The starting design was an antibody Fv directed against a DUF1871 family protein from Enterobacterales. Every structure and binding outcome described here was computed rather than measured.

Target sequence: MNDRFLYEQVRTVLLQEWDPIGINDLIEASDEYDAYVQPICEMLYAGKEIEDIYQYLHWIATDNMCLNGDSDLDRIIAEKLFYLPKSH

Starting design: VH: QVQLVESGPEMRKPGESLKISCKTSGYTFRSIHIAWVRQLPGKGLQWMGIIVDHNGNTRYHPSVQGHVTMSTDSSLTTAYLQWSSLKASDTGIYYCARPSLSLGGFYYFASWGQGTLVTVSS VL: DIQLTQSPDSLAVSLGERATINCKSSQSLFNPYLGRDVLAWYQHKSGQPPKLLFFWANRPASGVSDRFSGSGSGTDFTLTIDNLQAEDVALYYCQHKYNAIFNFGQGTKLEIK

Co-folded model of the target and the binder:
């Protein structure tokens, strides 16, 4: 229950608000960021700091996805993820 | 299934322009991630760069930066590699490749085009 | 800047014997975000595109014969081909990616002795 709740919230933030590739208007690409959801959930349950979450997002965008990166966006999203409720 | 079909072999003289293509099929419409990898005569595989999105977000290997341009046409689901001025040293085989998403990222090339032979000689 | 050095540059092995190809990196290929070594092996036969053999150093790609194995960690990696067959004649490459840059080793040519 709690794992599914946080999972779906993180998934939604990554797709709807982070979306560094710019694909959230494509239904067929709705799972594009799913591989990153569980690692972020694990970081949140482990009490990782906003800086740790930011570094992970920035690494995904610049290394994993080969983008130029957007540190301001990554920090905003890291903060939002940090404050997500873990249960109802 | 992702399939990559490249344009046919090309013959050119030094100084001429050239644009070769890599037509994709499958789900690559907005998440492009097409790399170009070449093999020059007597050399190993060399990654040239990757084009990531519809906005032309690209990374080039320093050795080809400024010499080639990578681009896409999303309406044709096609990636391009082009030279404005070919050199004889550009003779080689050019592969397009797409990294696999199966392990949470774009690290390894599971899908490859058949290769385009480019011959540049006087 | 990570460099991959393969050894040997070429080797000849008798049919049915074991071939061993090494890849050494200038820095550790372990990625703490992934918990994996970011290292792949490719087979490249003349007239064909490269074929992915292994990813994460030791995970076989689909359709790879069980005669092949990948091993190693950190900076030292090995591709092993047991019971060598004629169809294994090819160039073999290791590959890493760091900071959006993909790097191949210089390649190893495998021949039948």
């Amino acid at each position: 229950m709690n794992d599914r709740f946080l999972y779906e919230q993180v998934r939604t933030v990554l797709l709807q608000e982070w979306d560094p590739i710019g694909i959230n208007d494509l239904i067929e690409a709705s799972d594009e960021y799913d591989a990153y959801v569980q690692p972020i959930c694990e970081m949140l349950y482990a009490g990782k700091e906003i800086e740790d979450i930011y570094q992970y997002l920035h690494w995904i965008a610049t290394d994993n996805m080969c983008l130029n990166g957007d540190s301001d966006l990554d920090r905003i999203i890291a903060e939002k993820l940090f404050y997500l409720p873990k249960s109802h | 299934q992702v399939q990559l079909v490249e344009s046919g072999p090309e013959m050119r003289k030094p100084g001429e322009s050239l644009k070769i293509s890599c037509k994709t099929s499958g789900y690559t419409f907005r998440s492009i991630h097409i790399a170009w990898v070449r093999q020059l005569p007597g050399k190993g595989l060399q990654w040239m760069g990757i084009i990531v999105d519809h906005n032309g977000n690209t990374r080039y290997h320093p050795s080809v930066q400024g010499h080639v341009t990578m681009s896409t046409d999303s309406s044709l689901t096609t990636a391009y590699l082009q030279w404005s001025s070919l050199k004889a040293s550009d003779t080689g085989i050019y592969y397009c490749a797409r990294p696999s998403l199966s392990l949470g990222g774009f690290y390894y090339f599971a899908s490859w085009g058949q290769g385009t032979l480019v011959t540049v000689s006087s | 800047d990570i460099q991959l050095t393969q050894s040997p540059d070429s080797l000849a092995v008798s049919l049915g014997e074991r071939a061993t190809i090494n890849c050494k990196s200038s820095q550790s290929l372990f990625n703490p975000y992934l918990g994996r070594d970011v290292l792949a092996w490719y087979q490249h036969k003349s007239g064909q595109p490269p074929k992915l053999l292994f990813f994460w150093a030791n995970r076989p790609a689909s359709g790879v014969s069980d005669r092949f194995s990948g091993s190693g960690s950190g900076t030292d990696f090995t591709l092993t081909i047991d019971n060598l067959q004629a169809e294994d004649v090819a160039l073999y490459y290791c590959q890493h990616k760091y900071n959006a840059i993909f790097n191949f080793g210089q390649g190893t040519k495998l021949e039948i002795k």

Binder residues are marked HC (heavy chain) or LC (light chain), and unmarked residues belong to the target. Numbering runs sequentially along each chain and follows no antibody scheme.

The Fv sat mainly over target residues 63 to 67, where a helix gives way to a loop. HC His33, HC Arg59 and LC Lys97 hydrogen-bonded to the backbone of this stretch, while HC Ile50, HC Val52, LC Ala100 and LC Phe102 gathered around Cys66. CDR-H3 lay against Asn64 and Met65. On one flank CDR-L1 covered Trp59, with LC Tyr33 also reaching Tyr56. On the other, HC Arg30 formed a salt bridge with Asp25.

## Variant 1: HC 31 and 105

Alanine in place of HC Ser31, with serine in place of HC Gly105, left predicted affinity about as it was. HC Ser31 had only grazed Ile21, Ile23 and Glu32, and the alanine grazed just Glu32. HC 105 stayed marginal to Asn64, although neighbouring HC Phe106 gained packing there. These small side chains apparently contributed little, and the starting design remained the baseline.

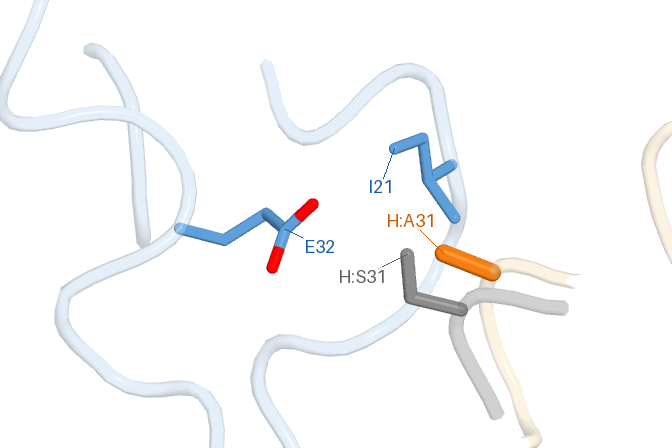
Alanine in place of HC Ser31 near Ile21 and Glu32, with the old side chain gray, the new one orange and target residues blue. Here and below, any dashes link polar atoms that lie close in one sampled model; the text follows the consensus of the predictions, so the two can differ.

## Variant 2: HC 57

The computed binding outcome for histidine in place of HC Asn57, compared with the baseline, was essentially a tie. The asparagine had rested on Leu67. Histidine kept that contact, extended to Asn68 and hydrogen-bonded to its backbone. The added contacts brought no evident benefit, and the replacement was not retained.

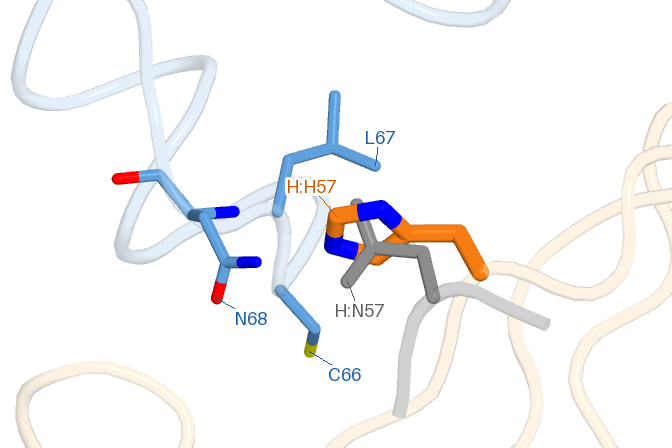
Histidine in place of HC Asn57, with Cys66, Leu67 and Asn68.

## Variant 3: HC 29 and 57

Serine in place of HC Phe29, together with glutamate in place of HC Asn57, helped predicted binding. Neither residue at HC 29 held a steady contact with the target. The glutamate kept the packing on Leu67, added packing on Asn68 and, unlike histidine, hydrogen-bonded to both its backbone and its side chain. Nearby, HC His54 gained contact with Ile21 and a bond to the Gly22 backbone, while HC Val52 left Cys66.

A carboxylate can accept hydrogen bonds from both backbone and side-chain amides, which plausibly suited this loop, although the two replacements were not tested apart. Both entered the new baseline.

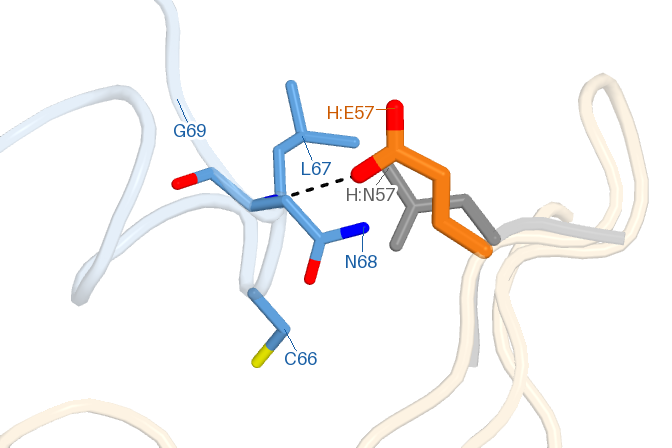
Glutamate in place of HC Asn57, beside the target loop from Cys66 to Gly69.

## Variant 4: HC 57 and 58

With leucine in place of HC Glu57 and glutamine in place of HC Thr58, modelled affinity stood below that of the baseline. Leucine still met Leu67, but its nonpolar side chain could not bond to Asn68, and HC 58 lost its faint contact with that residue. The pose shifted, and HC His54 lost its bond to Gly22 and LC Leu34 its packing on Trp59. Either replacement could have prompted the movement, and neither was kept.

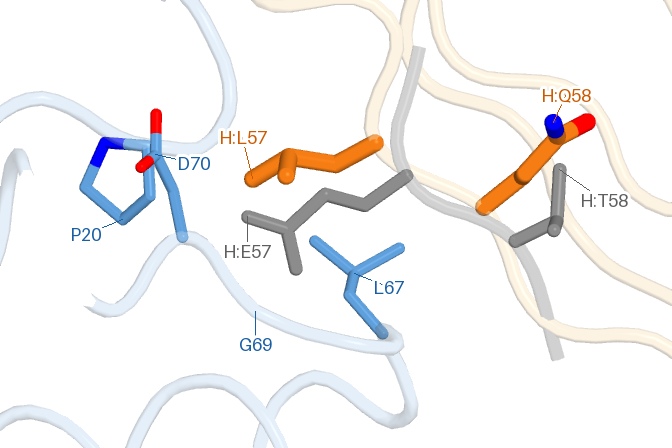
Leucine in place of HC Glu57 and glutamine in place of HC Thr58 near Pro20, Leu67, Gly69 and Asp70, with the old binder overlaid on the new pose.

## Variant 5: HC 52 and 107

Per the model, binding moved downward with phenylalanine in place of HC Val52 and tryptophan in place of HC Tyr107. Both larger residues gained contacts: HC 52 reached Cys66 as well as Leu67, and HC 107, already against Asn64, bonded to it and reached Trp59. However, HC His33 and HC His54 lost their bonds to the Met65 and Gly22 backbones, and HC Ile50 came off Cys66. The extra bulk may have displaced useful neighbours. The baseline was unchanged.

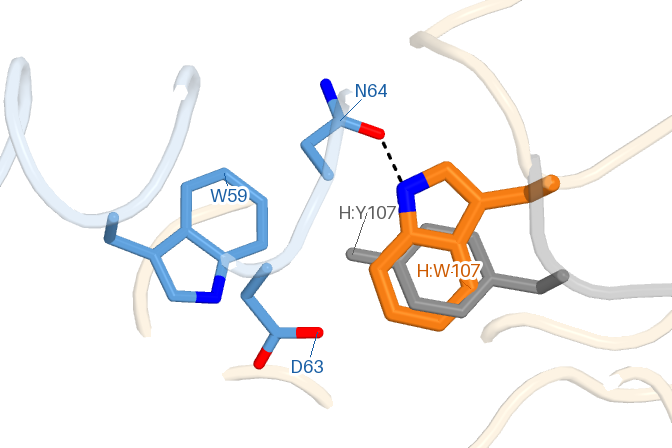
Tryptophan in place of HC Tyr107, with Trp59, Asp63 and Asn64.

## Variant 6: HC 105

Aspartate in place of HC Gly105 was predicted to improve binding. The glycine had brushed Asn64, and the aspartate made no stable target contact, so direct interactions did not explain the gain. Elsewhere, HC Ser31 settled against Ile21, HC His54 reached Leu26, and HC Asn55 bonded to the Ile21 backbone. Replacing a flexible glycine may have altered how CDR-H3 seated the Fv, though serine in variant 1 had shown no such benefit. This variant became the baseline.

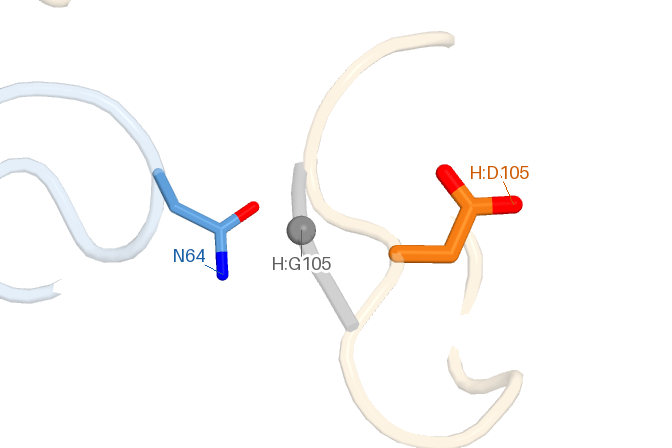
Aspartate in place of HC Gly105, shown with Asn64.

## Variant 7: HC 59

Tyrosine in place of HC Arg59 greatly weakened predicted affinity. The arginine, in CDR-H2, had hydrogen-bonded to the backbones of Thr62 and Leu67, a span suited to its long side chain and multiple donors. Tyrosine probably could not reproduce that bridge, but the variant could not be placed reliably on the target, so its contacts were unknown. It was discarded.

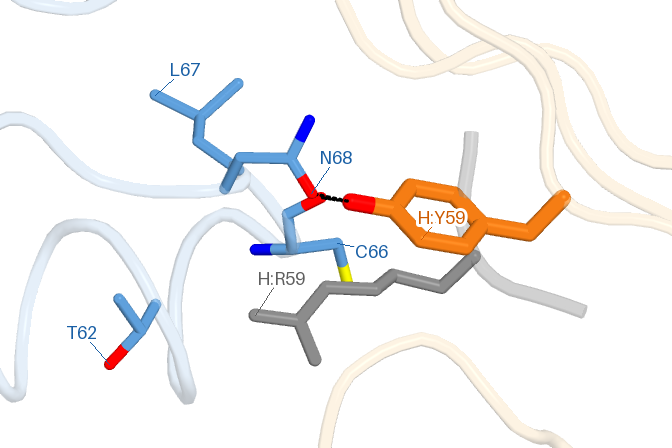
Tyrosine in place of HC Arg59, with Thr62, Cys66, Leu67 and Asn68.

## Variant 8: HC 57 and LC 100

For glutamine in place of HC Glu57 and lysine in place of LC Ala100, the computed binding outcome against the baseline was a loss. Glutamine kept the bond to the Asn68 side chain but gave up the backbone bond and the packing on Leu67 and Asn68. The lysine stayed on Cys66 and bonded to the Thr62 backbone, while the alanine's backbone bond to Asp63 disappeared. HC Ile50 and HC His54 also lost contacts. A weaker acceptor at HC 57 or crowding near Cys66 could have been responsible, and the pair was dropped.

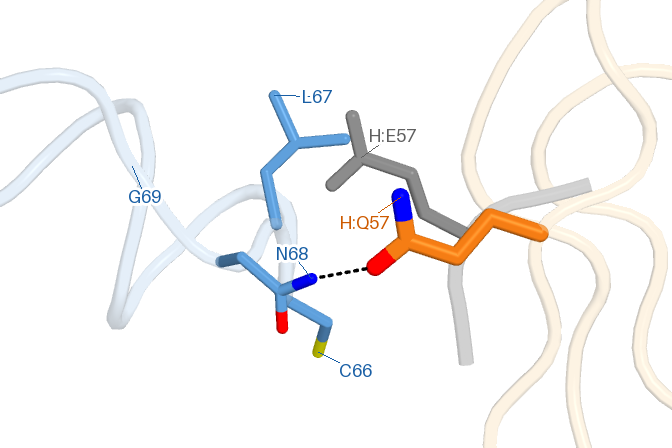
Glutamine in place of HC Glu57, with Cys66, Leu67, Asn68 and Gly69.

## Variant 9: HC 54 and 57

Serine in place of HC His54, combined with valine in place of HC Glu57, hurt modelled binding severely. The histidine had lain across Ile21, Ile23 and Leu26 and bonded to the Gly22 backbone, whereas the short serine offered only a bond to the Ile21 backbone. Valine retained Leu67 but nothing at Asn68. CDR-H2 thus lost contacts on two target loops at once, which may explain the size of the drop. The baseline was retained.

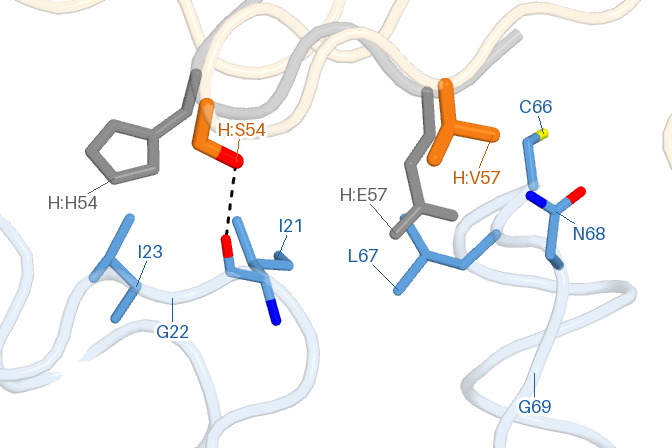
Serine in place of HC His54 and valine in place of HC Glu57, with Ile21 to Ile23 and Cys66 to Gly69.

## Variant 10: HC 57 and 106

Expected affinity with arginine in place of HC Glu57 and leucine in place of HC Phe106 stood far below that of the baseline. The glutamate had engaged Leu67 and Asn68, and the phenylalanine Asn64 and Met65. No dependable pose emerged for comparison. Exchanging an acceptor for a longer, positively charged donor may have disrupted the pairing with Asn68, but this variant alone could not apportion the loss. It was set aside.

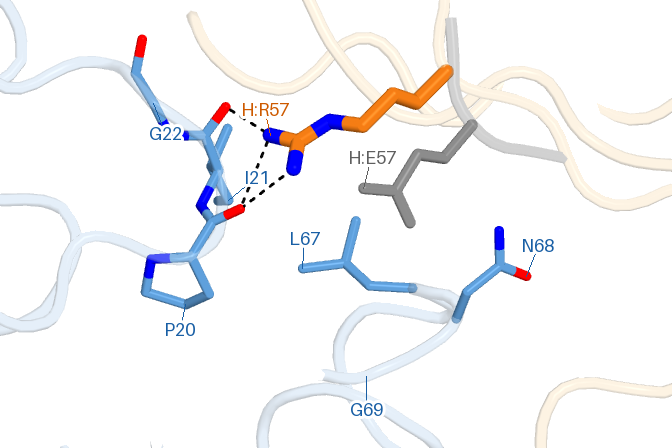
Arginine in place of HC Glu57, with Pro20 to Gly22 and Leu67 to Gly69.

## Variant 11: HC 59 and LC 33

In the model, binding moved sharply downward with leucine in place of HC Arg59 and isoleucine in place of LC Tyr33. Leucine touched Cys66 but could not supply the bonds to the Thr62 and Leu67 backbones. Isoleucine, like the tyrosine, lay against Tyr56 and Trp59. Alongside variant 7, this suggested that losing the arginine was costly, although the LC replacement may have contributed. Neither was carried forward.

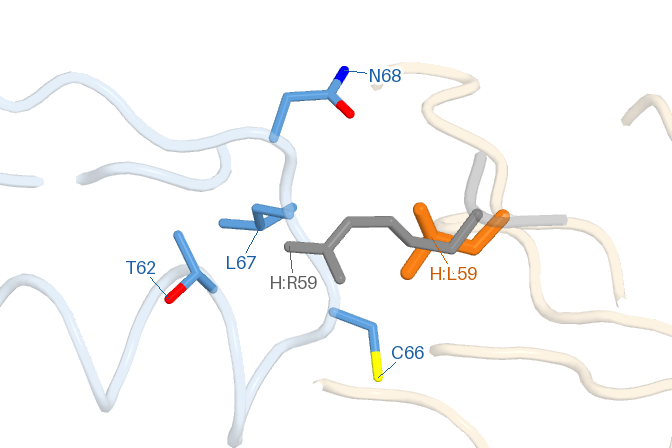
Leucine in place of HC Arg59, with Thr62, Cys66, Leu67 and Asn68.

## Variant 12: HC 31 and 57

Tyrosine in place of HC Ser31, paired with isoleucine in place of HC Glu57, was predicted to worsen binding greatly. Tyrosine stayed on Ile21 but lacked the serine's backbone bond to Glu32. Isoleucine only skimmed Cys66 to Asn68 and formed none of the glutamate's bonds. HC His54 also lost its hold on Gly22, Ile23 and Leu26. As in variant 9, contacts with both loops suffered, a likely reason for the decline. The baseline stood.

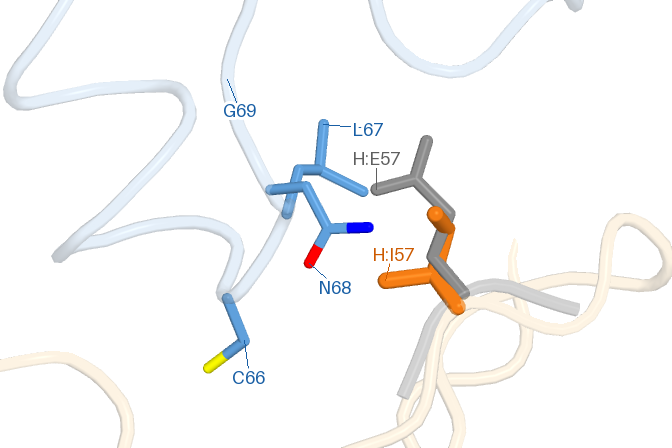
Isoleucine in place of HC Glu57, beside Cys66 to Gly69.

## Variant 13: HC 54 and 106

Arginine in place of HC His54, with leucine in place of HC Phe106, improved predicted affinity. Arginine preserved the packing on Ile21, Ile23 and Leu26 and the bond to the Gly22 backbone, and added a salt bridge with Asp25. Its aliphatic stem and charged tip appeared well matched to a hydrophobic patch bordered by an acid. Leucine made only glancing contact with Asn64 and Met65, where phenylalanine had packed. HC Tyr107 gained a bond to Asn64, and HC Asn55 lost its bond to Ile21.

The credit could not be divided, but tolerance of the leucine here pointed to HC Arg57 as the likelier problem in variant 10. Both replacements joined the baseline.

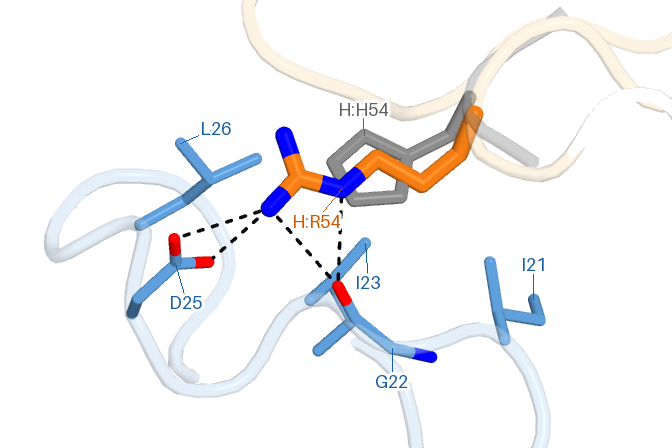
Arginine in place of HC His54, with Ile21, Gly22, Ile23, Asp25 and Leu26.

## Variant 14: HC 106 and LC 102

The modelled binding outcome for threonine in place of HC Leu106 and valine in place of LC Phe102 was a loss relative to the baseline. Threonine bonded to the Asn64 backbone, which leucine had not, but HC Tyr107 lost its own bond to that residue. The smaller valine gave up the phenylalanine's light contact with Cys66. Reduced side-chain volume may have loosened this region, though the contacts offered no firm explanation. Both replacements were rejected.

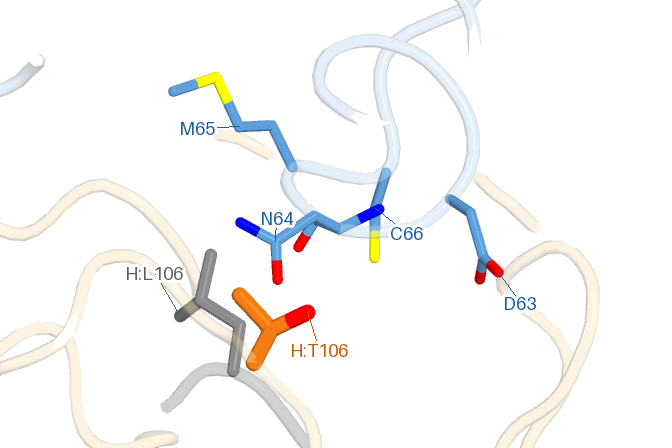
Threonine in place of HC Leu106, with Asp63, Asn64, Met65 and Cys66.

## Variant 15: LC 33

Phenylalanine in place of LC Tyr33 hurt predicted binding. The ring still lay against Tyr56 and Trp59 and now also met Gln55, while on the opposite flank HC Ser29 lost a contact it had acquired with Glu28. Only a hydroxyl had been removed, and it had shown no bond to the target, so the local contacts left the result unexplained. The tyrosine was kept.

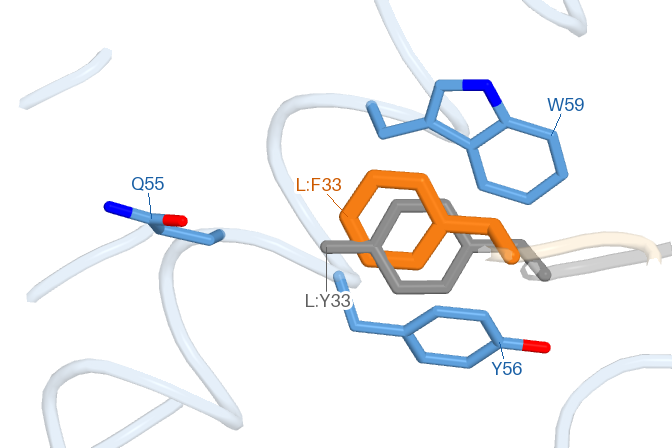
Phenylalanine in place of LC Tyr33, with Gln55, Tyr56 and Trp59.

## Variant 16: HC 33

Computed affinity with leucine in place of HC His33 stood below that of the baseline. Leucine matched the histidine's packing on Cys66 but could not bond to the Met65 backbone. The bonds from HC Arg59 to Thr62 and from LC Ala100 to Asp63 also disappeared, suggesting that the histidine helped align the centre of the interface. It remained in the baseline.

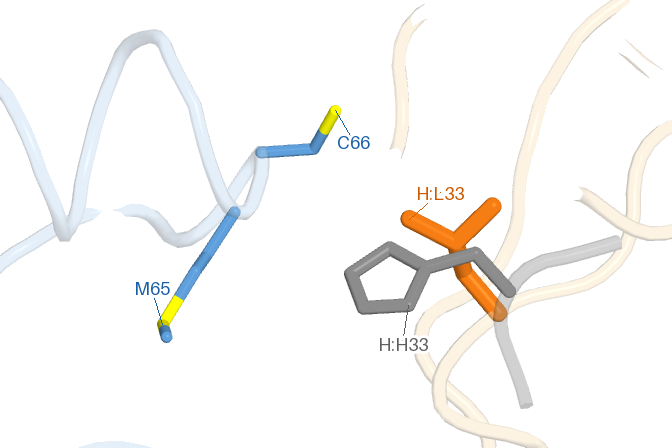
Leucine in place of HC His33, beside Met65 and Cys66.

## Variant 17: HC 55 and LC 33

According to the model, binding moved downward with lysine in place of HC Asn55 and phenylalanine in place of LC Tyr33. The asparagine had only skirted Pro20, Ile21 and Leu67, whereas lysine bonded to the Pro20 backbone and packed against the other two. Phenylalanine kept the contacts with Tyr56 and Trp59. Because it had been unfavourable alone, it may have accounted for the loss, leaving the lysine's effect unresolved. Neither was adopted.

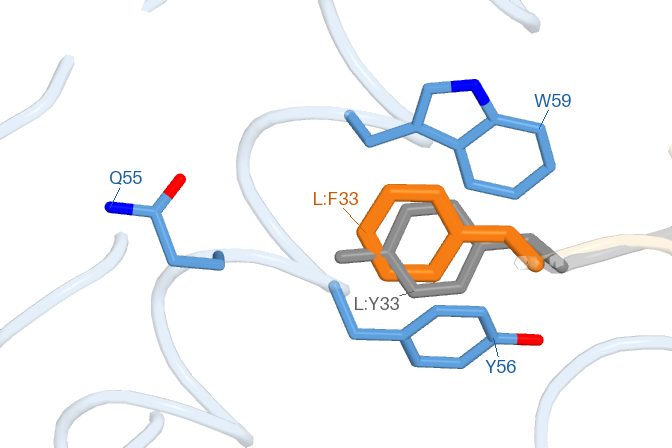
Phenylalanine in place of LC Tyr33, near Gln55, Tyr56 and Trp59.

## The resulting design

Variant 13 was the best overall, with predicted binding far better than that of the starting design and a moderately confident modelled interface. It carried serine in place of HC Phe29, arginine in place of HC His54, glutamate in place of HC Asn57, aspartate in place of HC Gly105 and leucine in place of HC Phe106.

Final design: VH: QVQLVESGPEMRKPGESLKISCKTSGYTSRSIHIAWVRQLPGKGLQWMGIIVDRNGETRYHPSVQGHVTMSTDSSLTTAYLQWSSLKASDTGIYYCARPSLSLGDLYYFASWGQGTLVTVSS VL: DIQLTQSPDSLAVSLGERATINCKSSQSLFNPYLGRDVLAWYQHKSGQPPKLLFFWANRPASGVSDRFSGSGSGTDFTLTIDNLQAEDVALYYCQHKYNAIFNFGQGTKLEIK

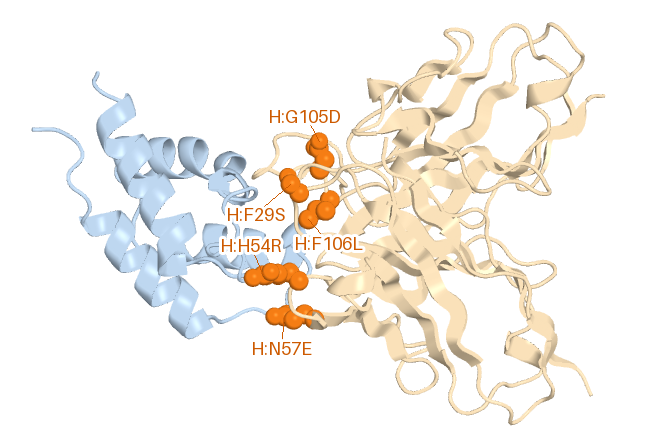
The whole final complex, with the target pale blue, the binder pale orange and side chains that differ from the start as orange spheres.

## What the target favoured

The predictions favoured polar side chains that bonded to the target backbone from Thr62 to Asn68, around compact hydrophobic packing on Cys66 and Leu67. Single replacements supported arginine at HC 59, bridging Thr62 and Leu67, histidine at HC 33, bonding to Met65, and tyrosine at LC 33, against Tyr56 and Trp59. Aspartate at HC 105 also helped, apparently indirectly. Paired replacements, and hence less certain evidence, supported glutamate at HC 57 for Asn68 and arginine at HC 54 for the hydrophobic patch beside Asp25.

The predictions disfavoured trading these hydrogen-bonding side chains for nonpolar ones, and every variant that replaced HC Glu57 or HC Arg59 fared worse. Enlarging HC 52 and HC 107 together, or shrinking HC 106 and LC 102 together, was also unfavourable. Added contacts alone were a poor guide, and the favoured designs extended their hold on the loop from Ile21 to Leu26 while preserving the bonds made by HC His33, HC Glu57 and HC Arg59.